User: The target is Baculoviral IAP repeat-containing protein 7-B-like, from Lingula unguis.

Target sequence: MRVEDFAVDALFAGPAYPQFTDICNRRATFGTWPLFLPELPDKLQAAGFFYTGFCDYVTCFYCGGQLRNWEDEGGSLTNVAWLEHARWVPRCPFLIAEKGQQFIDMVQSIYPPK

Starting minibinder: SNLTYSLVRRILKDAKDAMPEEEVRRIALTVLVGDRSQIRRIYEEYRDELRRISPEIPRQFEALLAQ

This is the structural model for those sequences.
């Protein structure tokens, strides 16, 4: 499930939250992470997310995309954080730089166009 | 890997109208982002159905798992 995606077209002049460019700063936000999915925080911070402190909401430091409802995504897939990042915000420059366009295109092919 | 993307494309092409969309998506996502054990388990779960749909899909799964 996804939240608001206003950052896609107009706001990619640099990271929306520059203070979270450093993964150590993102990791620090997960201290109060509410879900007992012990591998998920490490995957989320690696995929560019920091914890908002509210429910299970996380935000990408670069694009500002906010994702939630991580329990329903389940722990069955190893790279669920990158998958959901590519599914909901395929134009994020951090995502493109880290995973490449071919990965993003494949995720978008699996999930049909809007 | 090229085998990974090739198999995902084949699944999306050949199984699209032959299986429920949710199952096609689950198989394709597992191939794309799953580890080897997850890929093997989902192949074993769907092997007979996939063979019925297209004999090429099991061949590509087996090639991927043989890497």
């Amino acid at each position: 499930m996804r939240v608001e995606d206003f950052a896609v077209d107009a706001l990619f002049a640099g990271p929306a939250y520059p203070q979270f460019t450093d993964i150590c700063n993102r990791r620090a936000t997960f201290g109060t992470w509410p879900l007992f999915l012990p591998e998920l925080p490490d995957k989320l911070q690696a995929a560019g997310f920091f914890y908002t402190g509210f429910c299970d909401y996380v935000t990408c430091f670069y694009c500002g995309g906010q994702l939630r409802n991580w329990e329903d995504e389940g722990g069955s897939l190893t790279n669920v954080a990158w998958l959901e990042h590519a599914r909901w915000v395929p134009r994020c420059p951090f995502l493109i730089a880290e995973k490449g366009q071919q990965f993003i295109d494949m995720v978008q092919s699996i999930y049909p166009p809007k | 890997s090229n085998l990974t993307y090739s198999l995902v494309r084949r699944i999306l092409k050949d199984a699209k109208d032959a299986m429920p969309e949710e199952e096609v998506r689950r198989i394709a996502l597992t191939v794309l982002v799953g580890d080897r054990s997850q890929i093997r388990r989902i192949y074993e779960e769907y092997r007979d159905e996939l063979r019925r749909i297209s004999p090429e899909i099991p061949r590509q799964f087996e090639a991927l798992l043989a890497q």

Expert: Every structure here, and every gain or loss in binding, is a computational estimate rather than a measurement.

User: The first round swaps Arg25→Met and Leu32→Gln in the binder's second helix. Arg25 rests on the target's Ile110 and Tyr111, Leu32 on its Phe103, Met106, Val107 and Ile110. Does the binder become less sticky?

Expert: Yes, far less, by prediction. No reliable pose emerges. A polar glutamine probably suits that greasy patch poorly, though either swap could be responsible.

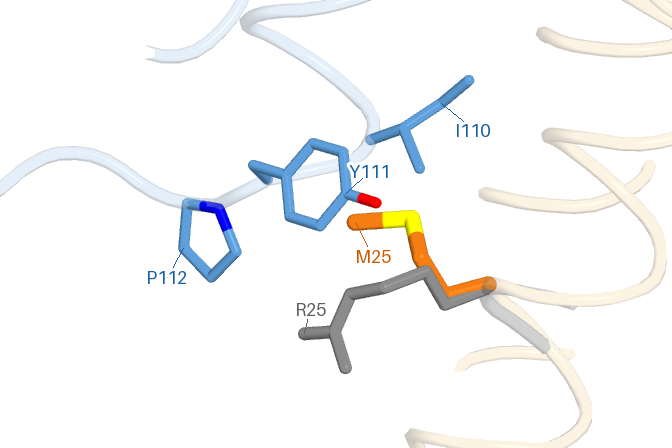
Arg25→Met overlaid on the starting pose near the target's Ile110, Tyr111 and Pro112, with the old side chain gray, the new orange and the target blue. Dashes in these pictures mark polar contacts in a single prediction; a bond that most other predictions lack is treated as absent in the text.

User: Next are Leu32→His and Tyr5→Phe. Tyr5, in the first helix, lies against the target's Gln102 and Met106. Better or worse?

Expert: Predicted binding drops sharply, and the placement is uncertain. Histidine may be too polar for leucine's site, but the lost tyrosine hydroxyl could also matter.

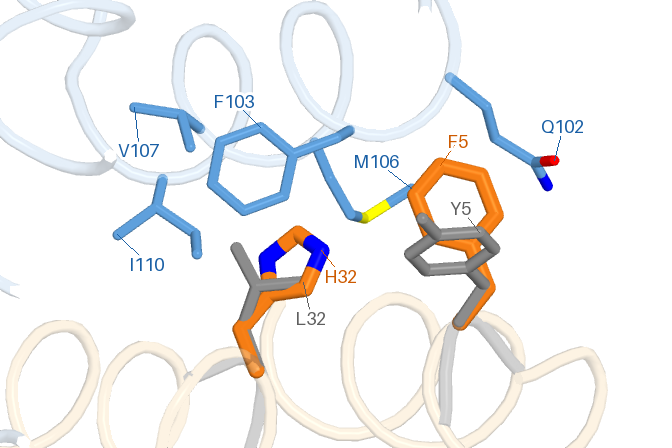
Leu32→His and Tyr5→Phe overlaid on the starting pose near the target's Gln102, Phe103 and Met106.

User: The binder's Glu21, in the second helix, grazes the target's Pro112, and its loop residue Asp35 grazes Thr78. Do Glu21→Thr and Asp35→Leu hurt?

Expert: Yes, badly, in the model, leaving no dependable pose. Such faint contacts don't explain it. The starting design remains the incumbent.

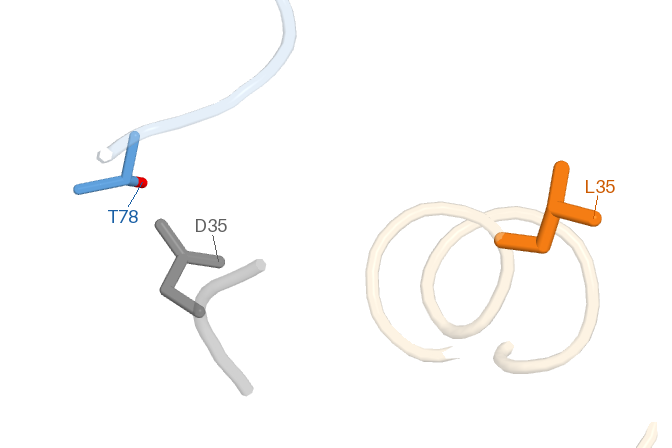
Asp35→Leu overlaid on the starting pose beside the target's Thr78.

User: Leu12, in the first helix, touches the target's Ser109 and Ile110. Gln38, in the third, hydrogen-bonds to its Thr78 and Ser76 backbone. What do Leu12→Lys and Gln38→Glu do to the complex?

Expert: They are predicted to strengthen it, and both enter the new incumbent. Lys12 still touches Ile110 and hydrogen-bonds to Ser109's side chain and backbone. Glu38 leans on the target's Leu77 and bonds to Thr78's side chain and backbone. The binder's Val33 gains a backbone hydrogen bond to the target's Asn79, while Leu32 loses Ile110. The added polar bonds plausibly help, but neither swap can take sole credit.

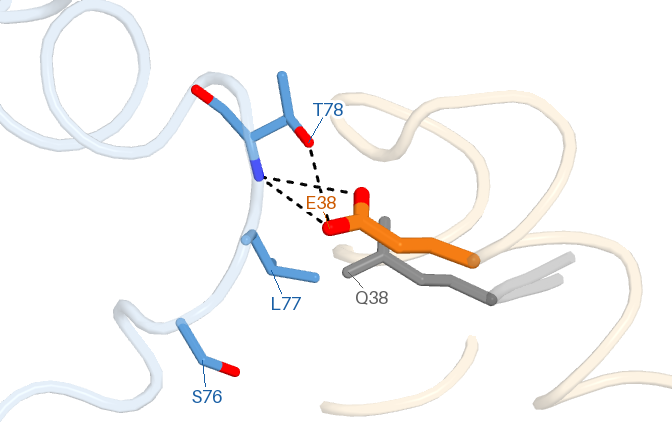
Gln38→Glu beside the target's Ser76, Leu77 and Thr78.

User: How does binding shift with Val33→Tyr and Glu38→Ser? Val33, in the second helix, nestles against the target's Leu77, Leu83 and Phe103, and Glu38 holds Thr78.

Expert: Steeply downward in the prediction, with no trustworthy pose. Tyrosine may crowd valine's niche, and serine may fall short of Thr78.

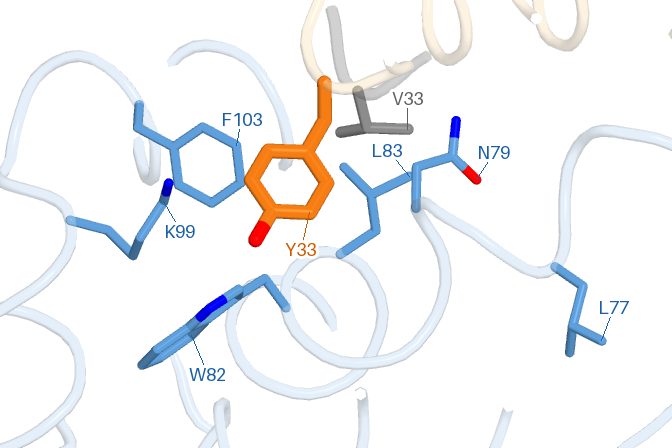
Val33→Tyr among the target's Leu77, Asn79, Leu83 and Phe103.

User: Ala28, in the second helix, meets the target's Ile110, and Leu32 covers its Phe103, Met106 and Val107. Less sticky with Ala28→Phe and Leu32→Ile?

Expert: Yes, much less, as computed, and the pose is unresolved. There may be no room for a ring at 28, or isoleucine's earlier branch may fit badly.

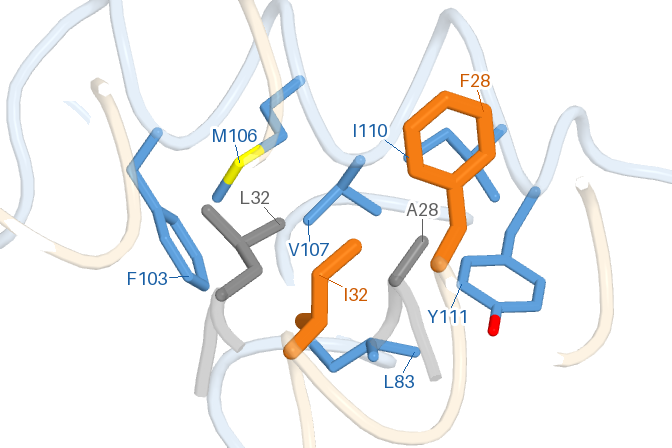
Ala28→Phe and Leu32→Ile near the target's Phe103, Met106 and Ile110.

User: Would Thr30→Phe with Leu32→Phe bind better or worse than the incumbent? Thr30, on the same helix as Leu32, touches the target's Leu77.

Expert: Far worse, the model suggests. Phe30 keeps Leu77, and Phe32 keeps leucine's partners and adds Ile110. The contacts don't account for the drop, though the larger rings might strain the fit.

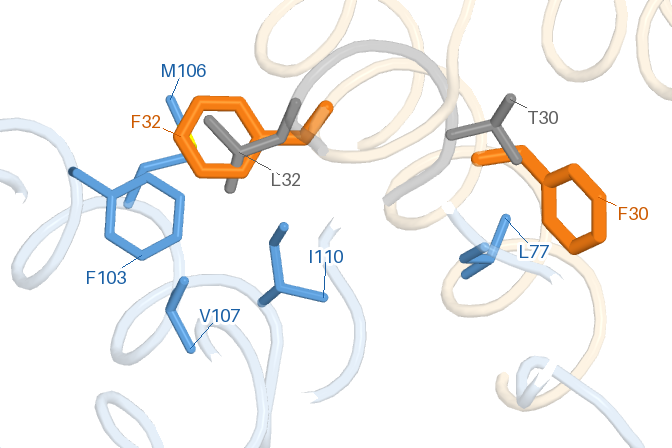
Thr30→Phe and Leu32→Phe near the target's Leu77, Phe103 and Ile110.

User: Do Val8→Leu and Leu32→Tyr hurt? Val8, in the first helix, sits on the target's Met106 and Ile110, sharing Met106 with Leu32.

Expert: Yes, predicted binding suffers greatly, with no settled pose. Both swaps add bulk around Met106, which may push the helices away.

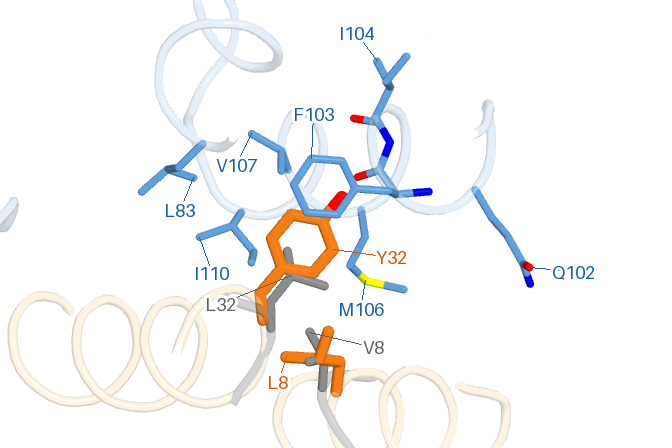
Val8→Leu and Leu32→Tyr overlaid on the incumbent's pose near the target's Phe103, Met106 and Ile110.

User: Val8 and Arg25 both contact the target's Ile110. What do Val8→Ala and Arg25→Gly do to the complex?

Expert: They weaken it greatly in the model. Ala8 only brushes Met106 and Ile110, Gly25 hardly reaches Ile110 and loses Tyr111, and Lys12 drops its bond to Ser109's side chain. The smaller residues probably leave this surface underfilled, and glycine may loosen the helix.

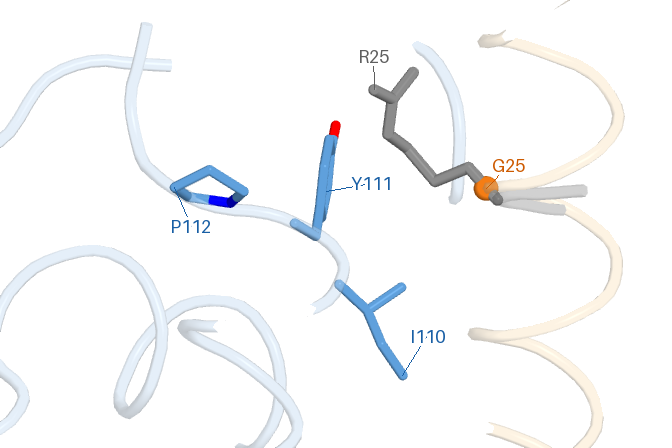
Arg25→Gly near the target's Ile110, Tyr111 and Pro112.

User: Arg9, in the first helix, lies on the target's Met106, while Glu38 engages Leu77 and Thr78. How does binding shift with Arg9→Leu and Glu38→Arg?

Expert: Downward, by prediction. Leu9 keeps Met106, but Arg38 bonds to the target's backbone at Gly75 and Ser76 instead. Lys12 settles against Ser109, while the binder's Thr30, Val33 and Asp35 lose their links to Leu77, Asn79 and Thr78, respectively. A looser grip on that target loop is a likely cause.

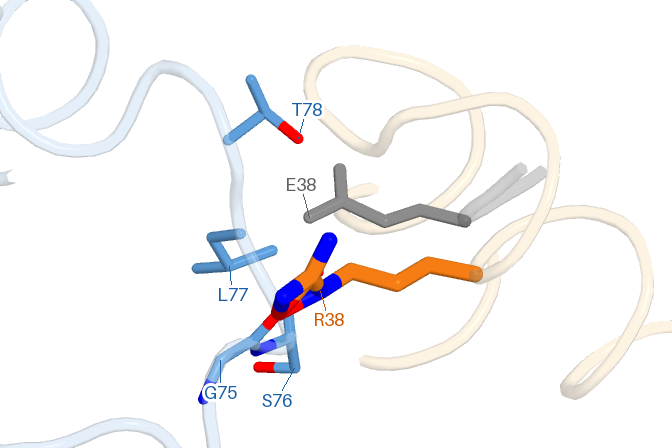
Glu38→Arg beside the target's loop from Gly75 to Thr78.

User: In the incumbent, Tyr5 also hydrogen-bonds to the target's Phe103 backbone, and Val8 covers Met106 and Ile110. Less sticky with Tyr5→Phe and Val8→Pro?

Expert: Yes, it is expected to be far less sticky, and no pose is convincing. Phenylalanine cannot make that bond, and proline probably disrupts the first helix.

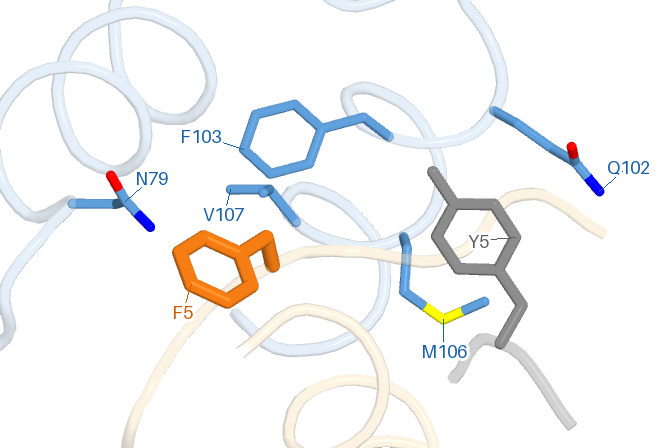
Tyr5→Phe overlaid on the incumbent's pose near the target's Gln102, Phe103 and Met106.

User: Is Arg9→Ser with Lys12→Leu better or worse? Arg9 contacts the target's Met106, and Lys12 bonds to its Ser109.

Expert: Worse, as modelled. Ser9 scarcely reaches Met106, and Leu12 keeps only Ile110. Thr30 also loses Leu77, and Glu38 its bond to Thr78's backbone. This fits a preference for length at 9 and a hydrogen-bond donor at 12, without separating them.

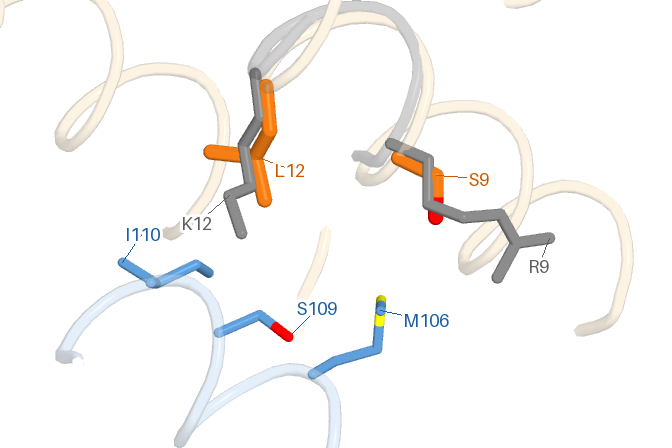
Arg9→Ser and Lys12→Leu near the target's Met106, Ser109 and Ile110.

User: Do Lys12→Met and Leu29→Phe hurt? Lys12 holds the target's Ser109, and Leu29, in the second helix, fits against its Leu83, Ile110 and Tyr111.

Expert: Yes, predicted binding falls a long way. Met12 keeps Ile110 but loses Ser109, while Phe29 retains leucine's partners and adds Leu77. Lost hydrogen bonds, crowding at 29 or both may be to blame.

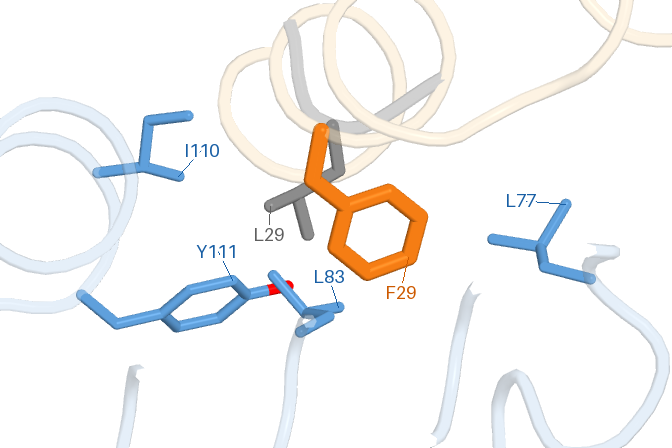
Leu29→Phe among the target's Leu77, Leu83, Ile110 and Tyr111.

User: What do Val8→Leu and Leu29→Trp, both at positions touching the target's Ile110, do to the complex?

Expert: They weaken it severely in the prediction, leaving its arrangement uncertain. Either larger side chain may overfill its site.

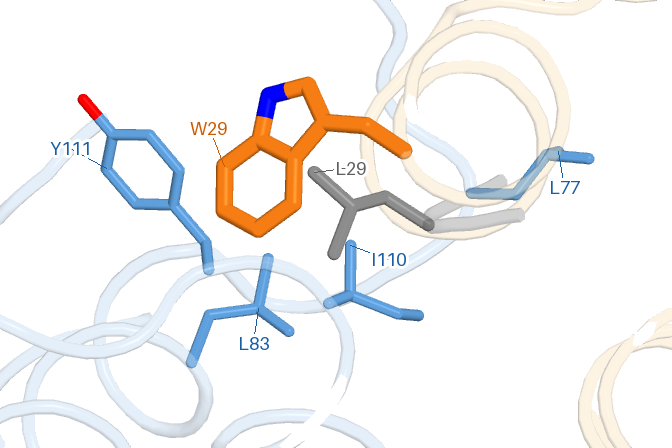
Leu29→Trp among the target's Leu77, Leu83, Ile110 and Tyr111.

User: How does binding shift with Arg25→Leu and Leu32→Asn? The old residues cover the target's helix from Phe103 to Ile110, plus Tyr111.

Expert: Far downward, as computed, without a credible pose. Asparagine probably serves the hydrophobic patch poorly, though losing arginine's reach may contribute.

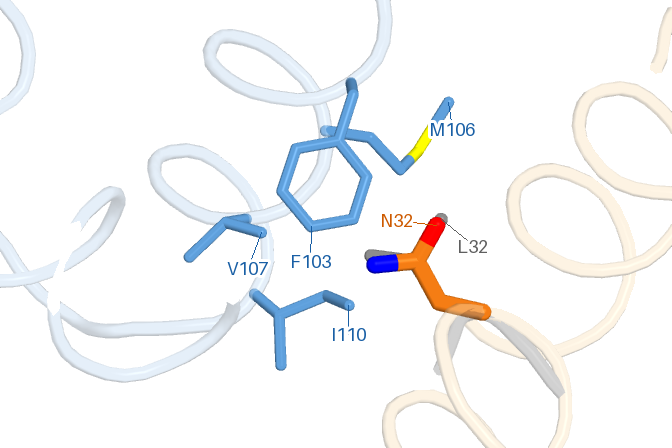
Leu32→Asn overlaid on the incumbent's pose near the target's Phe103, Met106, Val107 and Ile110.

User: Arg9 rests on the target's Met106, and Asp35 hydrogen-bonds to its Thr78. Less sticky with Arg9→Lys and Asp35→Glu?

Expert: No, it is predicted to be stickier, and both swaps are kept. Lys9 preserves the Met106 contact. Glu35 lies against Thr78 and forms a salt bridge with the target's Lys43. Glutamate's extra carbon plausibly brings the charge within reach, though Lys9 may also contribute.

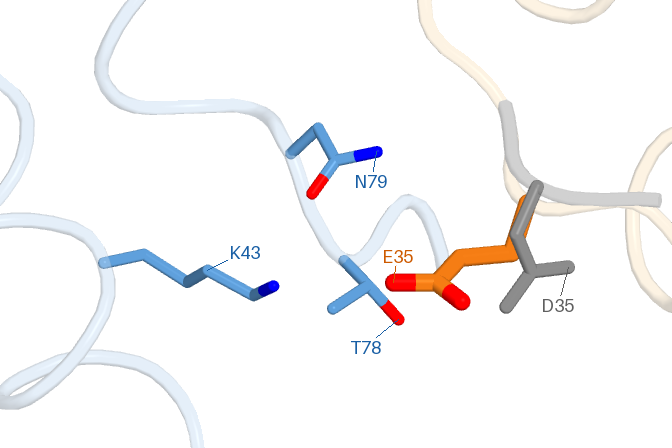
Asp35→Glu near the target's Lys43, Thr78 and Asn79.

User: Which design comes out best, and what does this target want?

Expert: The best carries Arg9→Lys, Leu12→Lys, Asp35→Glu and Gln38→Glu. It is predicted to bind far better than the start, with a confidently modelled interface.

Final sequence: SNLTYSLVKRIKKDAKDAMPEEEVRRIALTVLVGERSEIRRIYEEYRDELRRISPEIPRQFEALLAQ

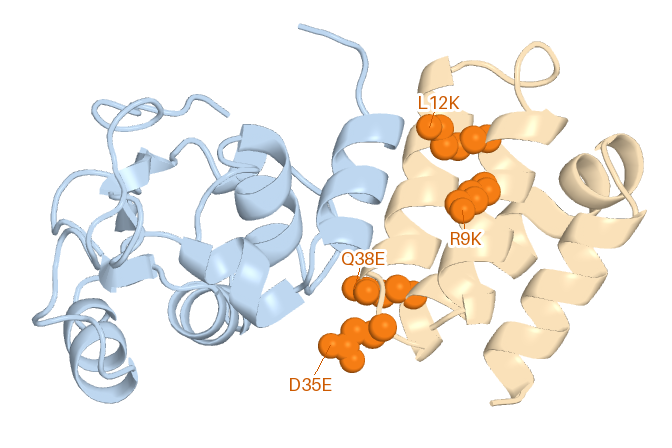
The final complex, with the target pale blue, the binder pale orange and the changed side chains as orange spheres.

The predictions favor a close-fitting hydrophobic core, with the binder's Val8, Ala28, Leu29, Leu32 and Val33 against the target's Leu83, Phe103, Met106, Val107 and Ile110. Every variant replacing Leu32 fares far worse, though always with a second swap. Around that core, they favor keeping the binder's Tyr5, a long side chain at 9 over Met106, and Arg25 against Tyr111.

At the edges, they favor polar residues with reach: Lys12 for the target's Ser109, Glu35 for its Lys43, and Glu38 for its Thr78. They disfavor extra bulk or polarity in the core, shrinking the residues around Ile110, proline or glycine in the contacting helices, and giving up the hydrogen bonds to Ser109 and Thr78.